# Minibinder design against a Dermacoccaceae phosphotransferase

Target phosphotransferase: MTDERGRLFVITGIQASGKTTVGTALAKTLTKSVFIDGDTIGGFVVSGREMMTRPPTQEAIEQLLFRYVGALVVADTYRTAGFDAVIADNIYGDYLIDFLELAHPEPVHLVMLNPSKDTVALREMERGKDSYRDGFTIESLWDTVEFATKRVGLWLDNSHLTVAETVMEILRRQPEAAVEYDG

Starting binder, 63 residues: LKELFKILEGAAKGNPKKQQHAKDRARSVISFFKKYLERVNLSPGSKRRINDLIDFLEELIKQ

Co-folded model of the target and the binder:
Amino acid sequence: MTDERGRLFVITGIQASGKTTVGTALAKTLTKSVFIDGDTIGGFVVSGREMMTRPPTQEAIEQLLFRYVGALVVADTYRTAGFDAVIADNIYGDYLIDFLELAHPEPVHLVMLNPSKDTVALREMERGKDSYRDGFTIESLWDTVEFATKRVGLWLDNSHLTVAETVMEILRRQPEAAVEYDG
Amino acid sequence: LKELFKILEGAAKGNPKKQQHAKDRARSVISFFKKYLERVNLSPGSKRRINDLIDFLEELIKQ
């Protein structure tokens, strides 16, 4: 009874969509939780790291897939101990299907943060990062999410929501986020 | 990744439902990468790393 397995939340979106901030805030609202940043898992590769580019190299794709597996297994470990787990990572395009297959058969509470292009541009500027390089533009990644990503889970346009409001929408609409891989 | 799966197995010890969940994760990873090996022309190094992971996981779920 006290060994109930924790839930799995996955917050995805393009760079500067707010996924790390929202994911952290969501985790803090849960009674017993861990937050798992995909960038942290990816950062375990200290030598030979291959970053995603457009087009991607074979090595970068392999490392991305290992990163997804690593995040899932870390999440599973804490979930076995009764912690909810919140993963934040770049999971869209064809890689959404890969991720869901790796997560199968367990349900995932998947949230896509889908703010406007202008909002992403503003947030990227405000955080002072240069996340859009190596052939990636805001438009190209936004278009990949909008037009080349399977529309499953809860899609939130958080352009006009605070972090707190976004978390409240996730919690209120949690049943809409439930996703299972269908093959 | 091998050590993470061992830690997960240990965390699930003594609970058949949690052990089944841990094995299901391993099975999904095995299945995914077996298909990946068929659909992608990988370097010899990548094939070796992926097959090594598959072999490890197949042995792990037999326990």

The site centered on a helical stretch of the target, where hydrophobic Leu65, Phe66, Val69 and Val73 lay between Glu62 and Asp76. Binder helices 1 and 2 covered this strip, with helix 2 also reaching target residues 98–105, while helix 3 met the Glu62 end. All structures and outcomes here came from computer prediction, not from experiment.

Each variant was built on the incumbent, the best design so far, and compared with it. Mutations refer to the binder.

## Ser28→Asn + Phe32→His

This variant underperformed the starting design by a wide margin in silico. Asn28 kept the hydrogen bond to the target's His104 backbone. His32 hydrogen-bonded to target Asp98 and Glu101 but lost Phe32's packing on Leu65, and the binder's Lys35 lost its salt bridge to target Glu101. The polar contacts may have been poor compensation for a hydrophobic ring.

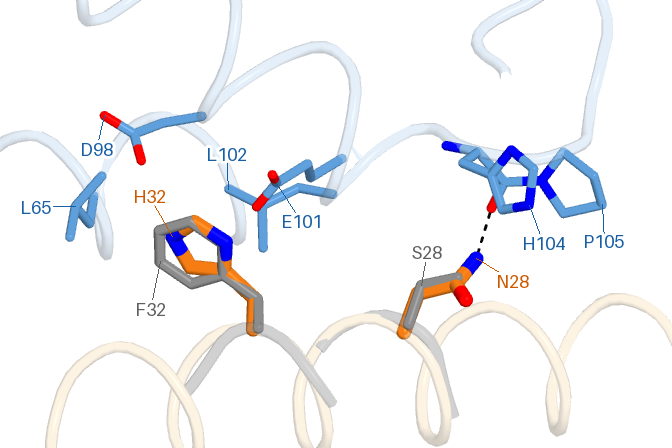
Ser28→Asn + Phe32→His near target Leu65, Asp98, Glu101 and His104, with old side chains gray, new ones orange and target residues blue. Only one of the repeated predictions is pictured each time, with dashes for its possible hydrogen bonds; the text goes by what most predictions agree on, which may be fewer bonds.

## Asn15→Arg + Arg25→Asn

The pair was computed to be strongly unfavorable, and no reliable binding pose emerged. Asn15 had only grazed the target, whereas Arg25 had formed a salt bridge with target Asp76 and hydrogen bonds to the Leu102 and Ala103 backbone. Short, neutral asparagine probably could not span those partners.

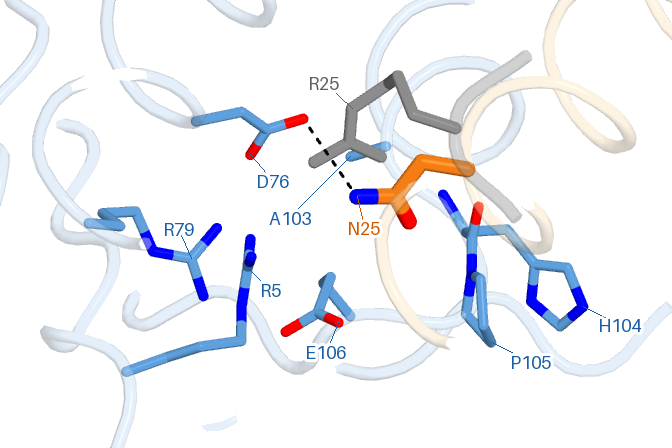
Arg25→Asn near target Asp76, Arg79 and Ala103.

## Ala11→Val + Tyr36→Arg

In silico, this variant outperformed the starting design and became the incumbent. Val11, in helix 1, extended alanine's packing from target Thr80 to Thr77. Arg36, in helix 2, still lay against target Leu65 and added a hydrogen bond to Gln58. Arginine's long stem and polar tip plausibly suited this edge of the hydrophobic strip, though either mutation could have supplied the gain.

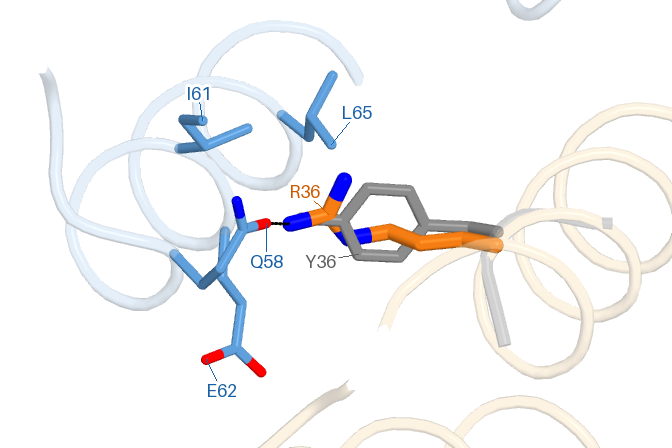
Tyr36→Arg beside target Gln58, Glu62 and Leu65.

## Leu1→Met + Leu8→Phe

These mutations were computed to be unfavorable. Met1 added target Gly70 to leucine's contacts with Phe66 and Val69, and Phe8 met the same Val73 and Asp76 as Leu8. The binder's Arg25 lost a recently acquired salt bridge to target Glu106. The rigid ring may have fitted less well, but the contacts gave no clear explanation.

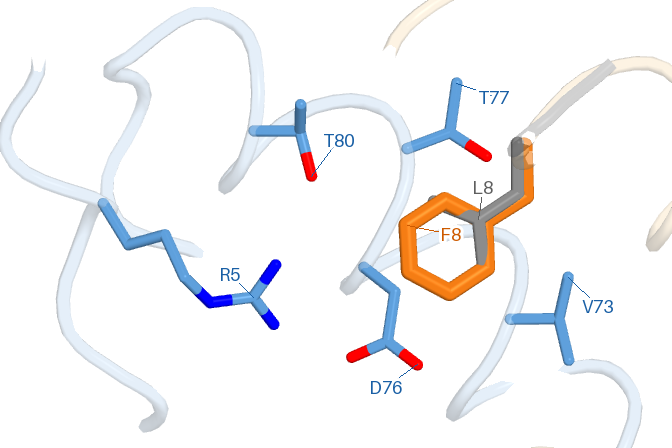
Leu8→Phe beside target Val73 and Asp76.

## Leu1→Tyr + Ser46→Arg

The variant fell far behind the incumbent in silico. Tyr1 hydrogen-bonded to the target's Phe66 backbone but left Val69. In helix 3, Arg46 replaced serine's hydrogen bond to target Glu62 with salt bridges to Glu59 and Glu62. Binder Leu4, Val11 and Phe33 each lost some packing, which perhaps outweighed the new charge pairs.

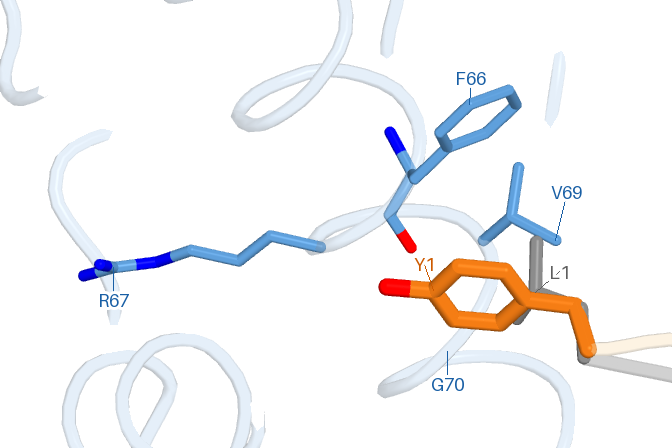
Leu1→Tyr near target Phe66, Val69 and Gly70.

## Ala12→Arg + Leu53→Lys

Together these were computed to be highly unfavorable. Both original residues had been marginal to the interface. Arg12 hydrogen-bonded to target Thr80 and the Asp76 backbone but approached the positive Arg5, while Lys53 lay against hydrophobic Phe66. Both charges may have been poorly placed, and the binder's Val11 also lost contact with target Thr77.

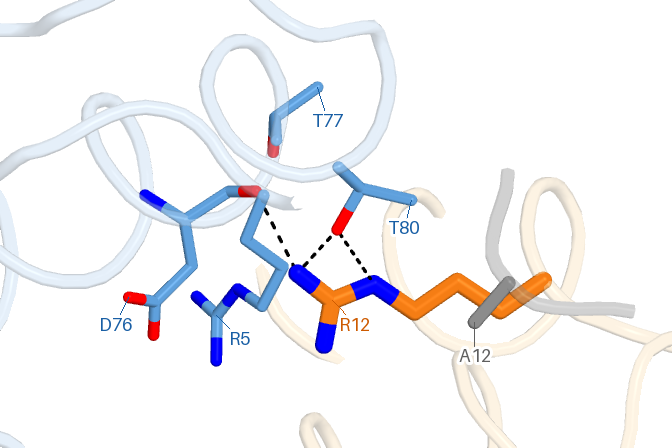
Ala12→Arg near target Arg5, Asp76 and Thr80.

## Leu4→Ile + Arg36→Lys

Though chemically conservative, this variant underperformed badly in silico. Ile4 retained leucine's contacts with target Val73 and Val74. Lys36 formed a salt bridge with target Asp98, abandoning Gln58 and Leu65. Positive charge alone apparently did not reproduce arginine's role, although isoleucine's branching could also have hurt helix 1.

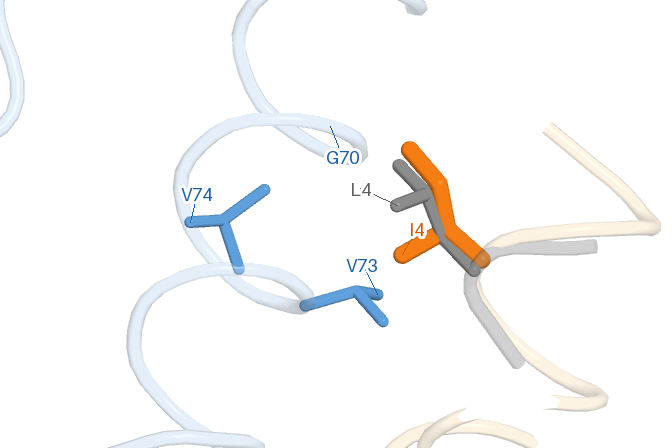
Leu4→Ile beside target Val73 and Val74.

## Lys17→Tyr + Arg36→Gln

The computed effect was strongly unfavorable. Tyr17 reached target Asp3, where lysine had made no lasting contact. The shorter Gln36 lost the hydrogen bond to target Gln58 and only brushed Leu65. As with lysine at this position, giving up those contacts was a plausible cost.

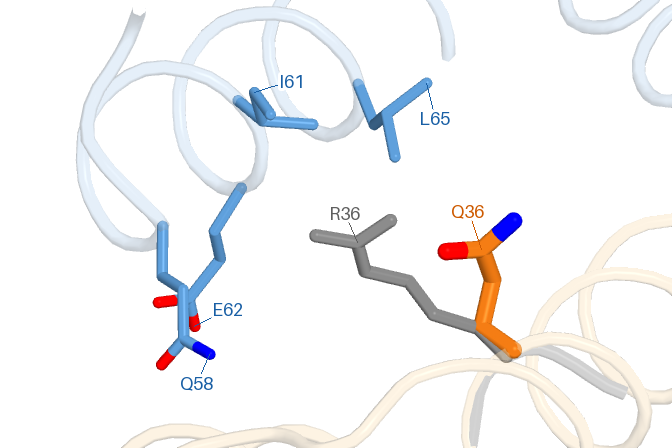
Arg36→Gln near target Gln58 and Leu65.

## Leu1→Met + Ile7→Ala

This combination outperformed the incumbent in silico and replaced it. Met1 covered target Phe66 and Val69 as leucine had, and Ala7, like isoleucine, scarcely met Thr77. The contacts did not explain the gain, though flexible methionine or helix-favoring alanine might have helped. The result cast suspicion on Phe8 in the earlier Met1 variant. That variant's loss of the salt bridge from binder Arg25 to target Glu106 recurred here, so it was unlikely to have been decisive.

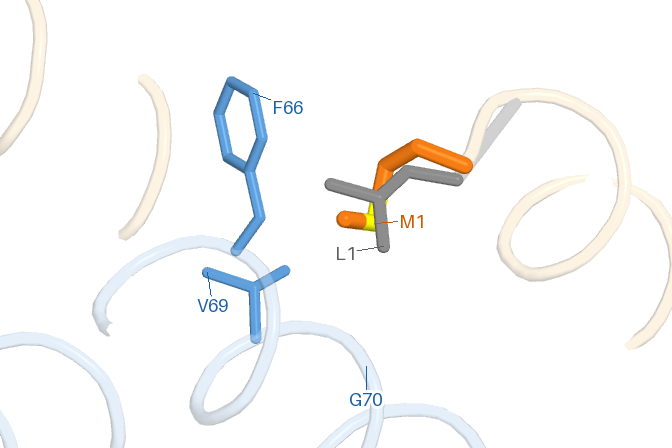
Leu1→Met beside target Phe66, Val69 and Gly70.

## Lys18→Ala + Ser46→Ile

The pair was computed to be favorable and was carried forward. Ala18 gave up lysine's packing on target Asp3 and Thr80 and its hydrogen bond to the Thr80 backbone. Ile46 exchanged serine's hydrogen bond for packing on target Gln58 and Glu62, whose carbon stems can support a nonpolar neighbor. Binder Arg36 switched from target Gln58 to a salt bridge with Glu62, and binder Arg25 regained target Glu106. These rearrangements may have contributed.

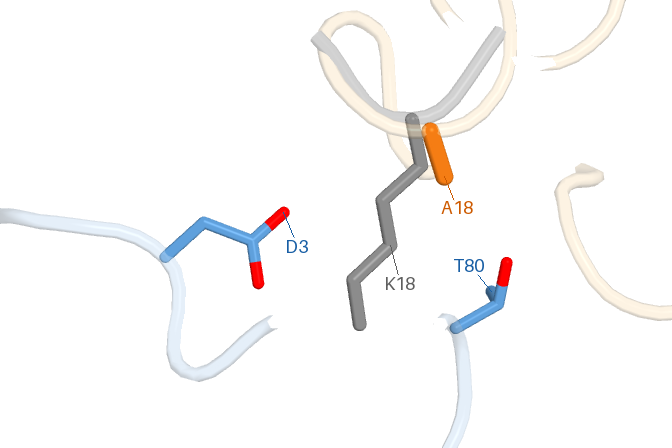
Lys18→Ala near target Asp3 and Thr80.

## Ile46→Glu + Ile50→Leu

This variant underperformed in silico. Leu50 gained packing on target Phe66, and Glu46 hydrogen-bonded to the target's Glu59 backbone. However, Glu46 also brought negative charge close to target Glu59 and Glu62, and binder Arg36 lost its salt bridge to the latter. Repulsion was a likely contributor.

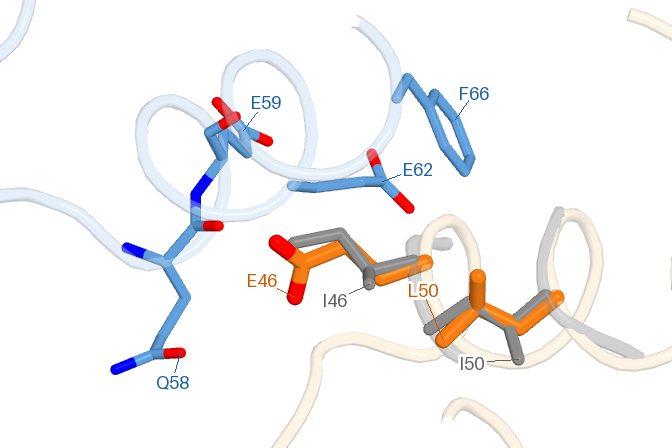
Ile46→Glu + Ile50→Leu near target Gln58, Glu59, Glu62 and Phe66.

## Met1→Asn + Leu42→Asn

Computation judged these mutations very unfavorable. Met1, which by then packed on target Phe66, Val69 and Gly70, gave way to an asparagine that only hydrogen-bonded to the Phe66 backbone. Loop position 42 stayed peripheral with either side chain. Uncovering the hydrophobic patch probably accounted for some of the decline.

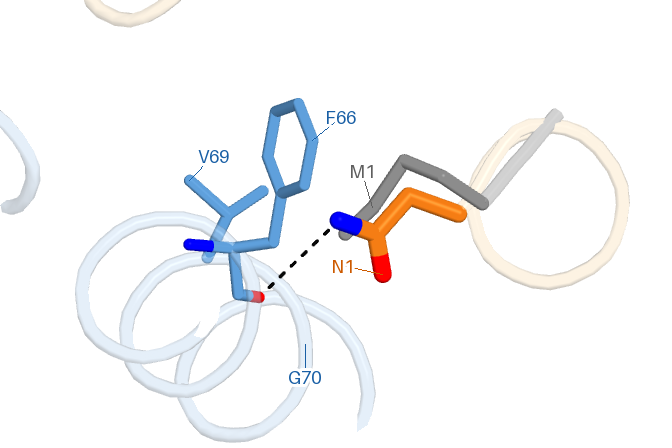
Met1→Asn near target Phe66, Val69 and Gly70.

## Met1→Leu + His21→Glu

In silico, the variant trailed the incumbent by a large margin. Leu1 kept target Phe66 and Val69 but not Gly70. Glu21 formed a salt bridge with target Arg5 while losing histidine's hydrogen bond to Glu106, and binder Arg25 also lost that partner. An acid may have been ill suited to a position so near the target's Glu106.

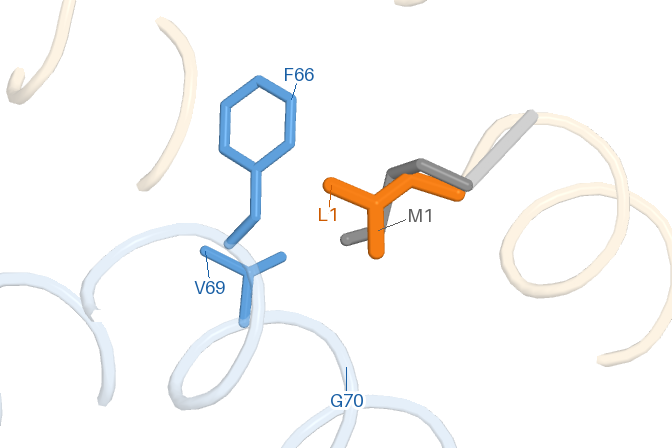
Met1→Leu beside target Phe66, Val69 and Gly70.

## Leu8→Val + Arg49→Pro

This pair was computed to be heavily unfavorable. Val8 retained target Val73 and Asp76 and added Thr77, which binder Val11 lost. Pro49 made no stable target contact, forfeiting arginine's salt bridge to Glu59 and packing on Phe66. Proline lacks a backbone NH and may also have distorted helix 3.

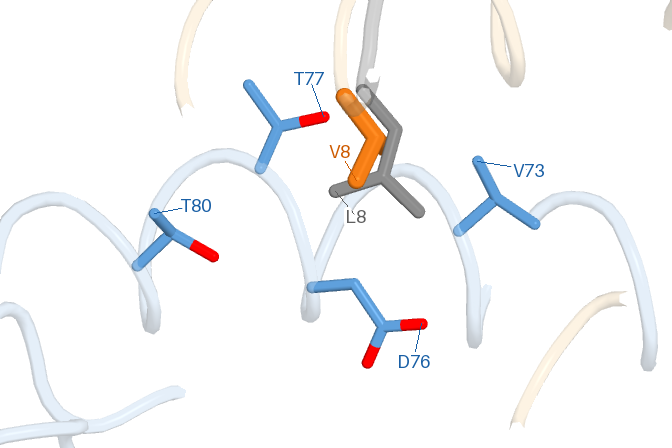
Leu8→Val beside target Val73, Asp76 and Thr77.

## Val11→Ile + Ser28→Arg

The variant markedly underperformed in silico. Ile11 matched valine's contacts with target Thr77 and Thr80. Arg28 rested against target His104 but lost serine's hydrogen bond to its backbone. Binder His21, Asp24 and Arg25 all lost packing nearby, suggesting that the larger side chain disturbed the fit of helix 2.

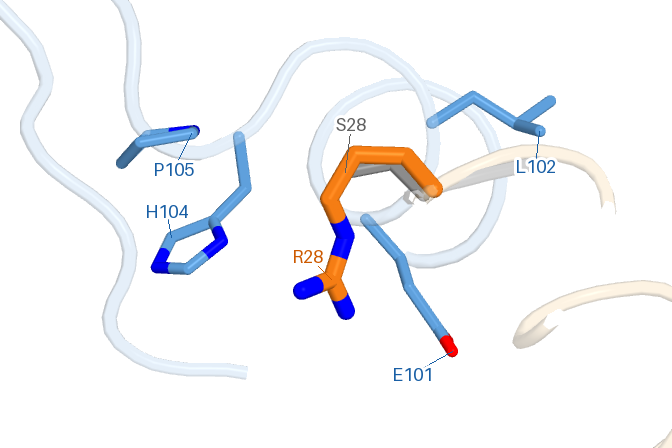
Ser28→Arg beside target His104 and Pro105.

## His21→Asn + Arg25→Val

The computed outcome was sharply unfavorable. Asn21 stayed on target Arg5 but lost Glu106. Val25 merely packed on target Asp76, surrendering the salt bridges to Asp76 and Glu106 and the backbone hydrogen bonds to Leu102 and Ala103. That network had apparently been worth arginine's proximity to the target's positive Arg5 and Arg79.

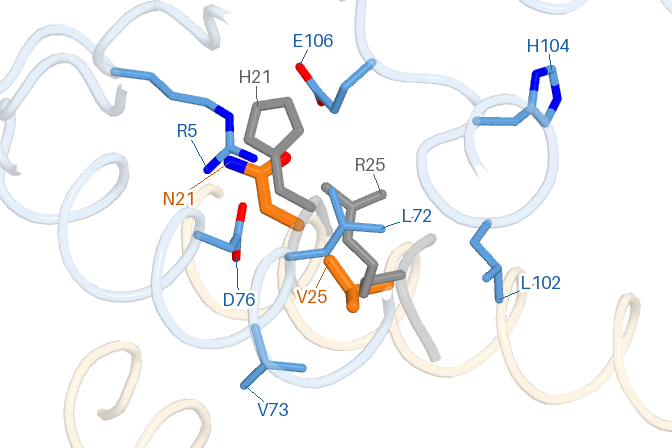
His21→Asn + Arg25→Val near target Arg5, Asp76, Leu102 and Glu106.

## Leu4→His + Glu9→Phe

This variant was computed to be roughly neutral, and the incumbent stayed. His4 preserved packing on target Val73 and Val74 and also reached Phe44. Neither residue at position 9 engaged the target consistently. Position 4 thus seemed to tolerate a moderately polar ring.

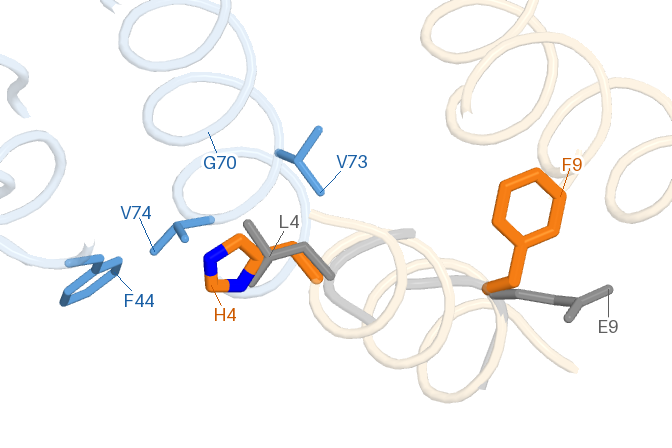
Leu4→His + Glu9→Phe, with target Phe44, Val73 and Val74.

## His21→Asn + Phe32→Glu

The variant underperformed severely in silico and yielded no dependable pose. His21 had hydrogen-bonded to target Glu106, and Phe32 had packed among target Leu65, Asp98, Glu101 and Leu102. Glutamate there would remove hydrophobic surface and face acidic neighbors, a plausible cause, though Asn21 had also appeared in an earlier poor variant.

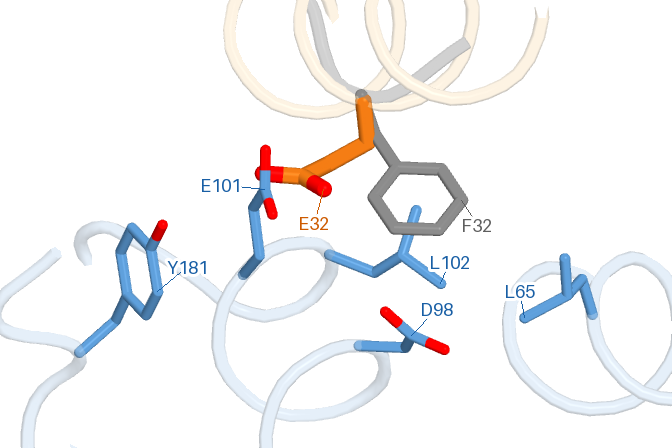
Phe32→Glu near target Leu65, Asp98, Glu101 and Leu102, with the variant superimposed on the incumbent's pose.

## Final design

The best design carried Leu1→Met + Ile7→Ala + Ala11→Val + Lys18→Ala + Tyr36→Arg + Ser46→Ile. It far outperformed the start in silico, and its interface was predicted with confidence.

Final binder: MKELFKALEGVAKGNPKAQQHAKDRARSVISFFKKRLERVNLSPGIKRRINDLIDFLEELIKQ

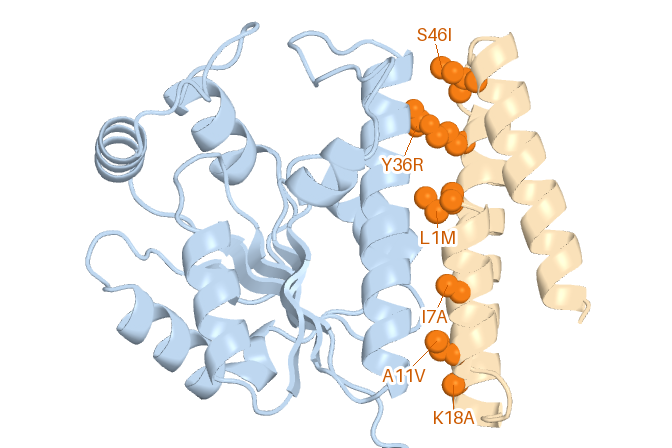
The final complex, with the target pale blue, the binder pale orange and side chains that differ from the start as orange spheres.

## What the predictions favored

Because mutations came in pairs, preferences at single positions remained inferences. The predictions favored nonpolar coverage of the target's strip from Phe66 to Thr80, supplied by binder Met1, Leu4, Phe5, Leu8, Val11, Val29 and Phe33. Binder Phe32 provided a hydrophobic ring against target Leu65 and Leu102, and Ile46 a nonpolar side chain against Gln58 and Glu62.

Around that core, the favored design offered long, positive side chains to the target's acids: Arg25 to Asp76 and Glu106, Arg36 to Glu62, and Arg49 to Glu59, each also packing on hydrophobic residues. Binder His21 hydrogen-bonded to target Glu106, and the small Ser28 to the His104 backbone.

The predictions argued against shortening binder Arg25 or Arg36, enlarging Ser28, placing polar residues at positions 1 or 32, setting acids beside the target's acids, and putting proline in helix 3. Added hydrogen bonds and salt bridges seldom appeared to make up for lost packing.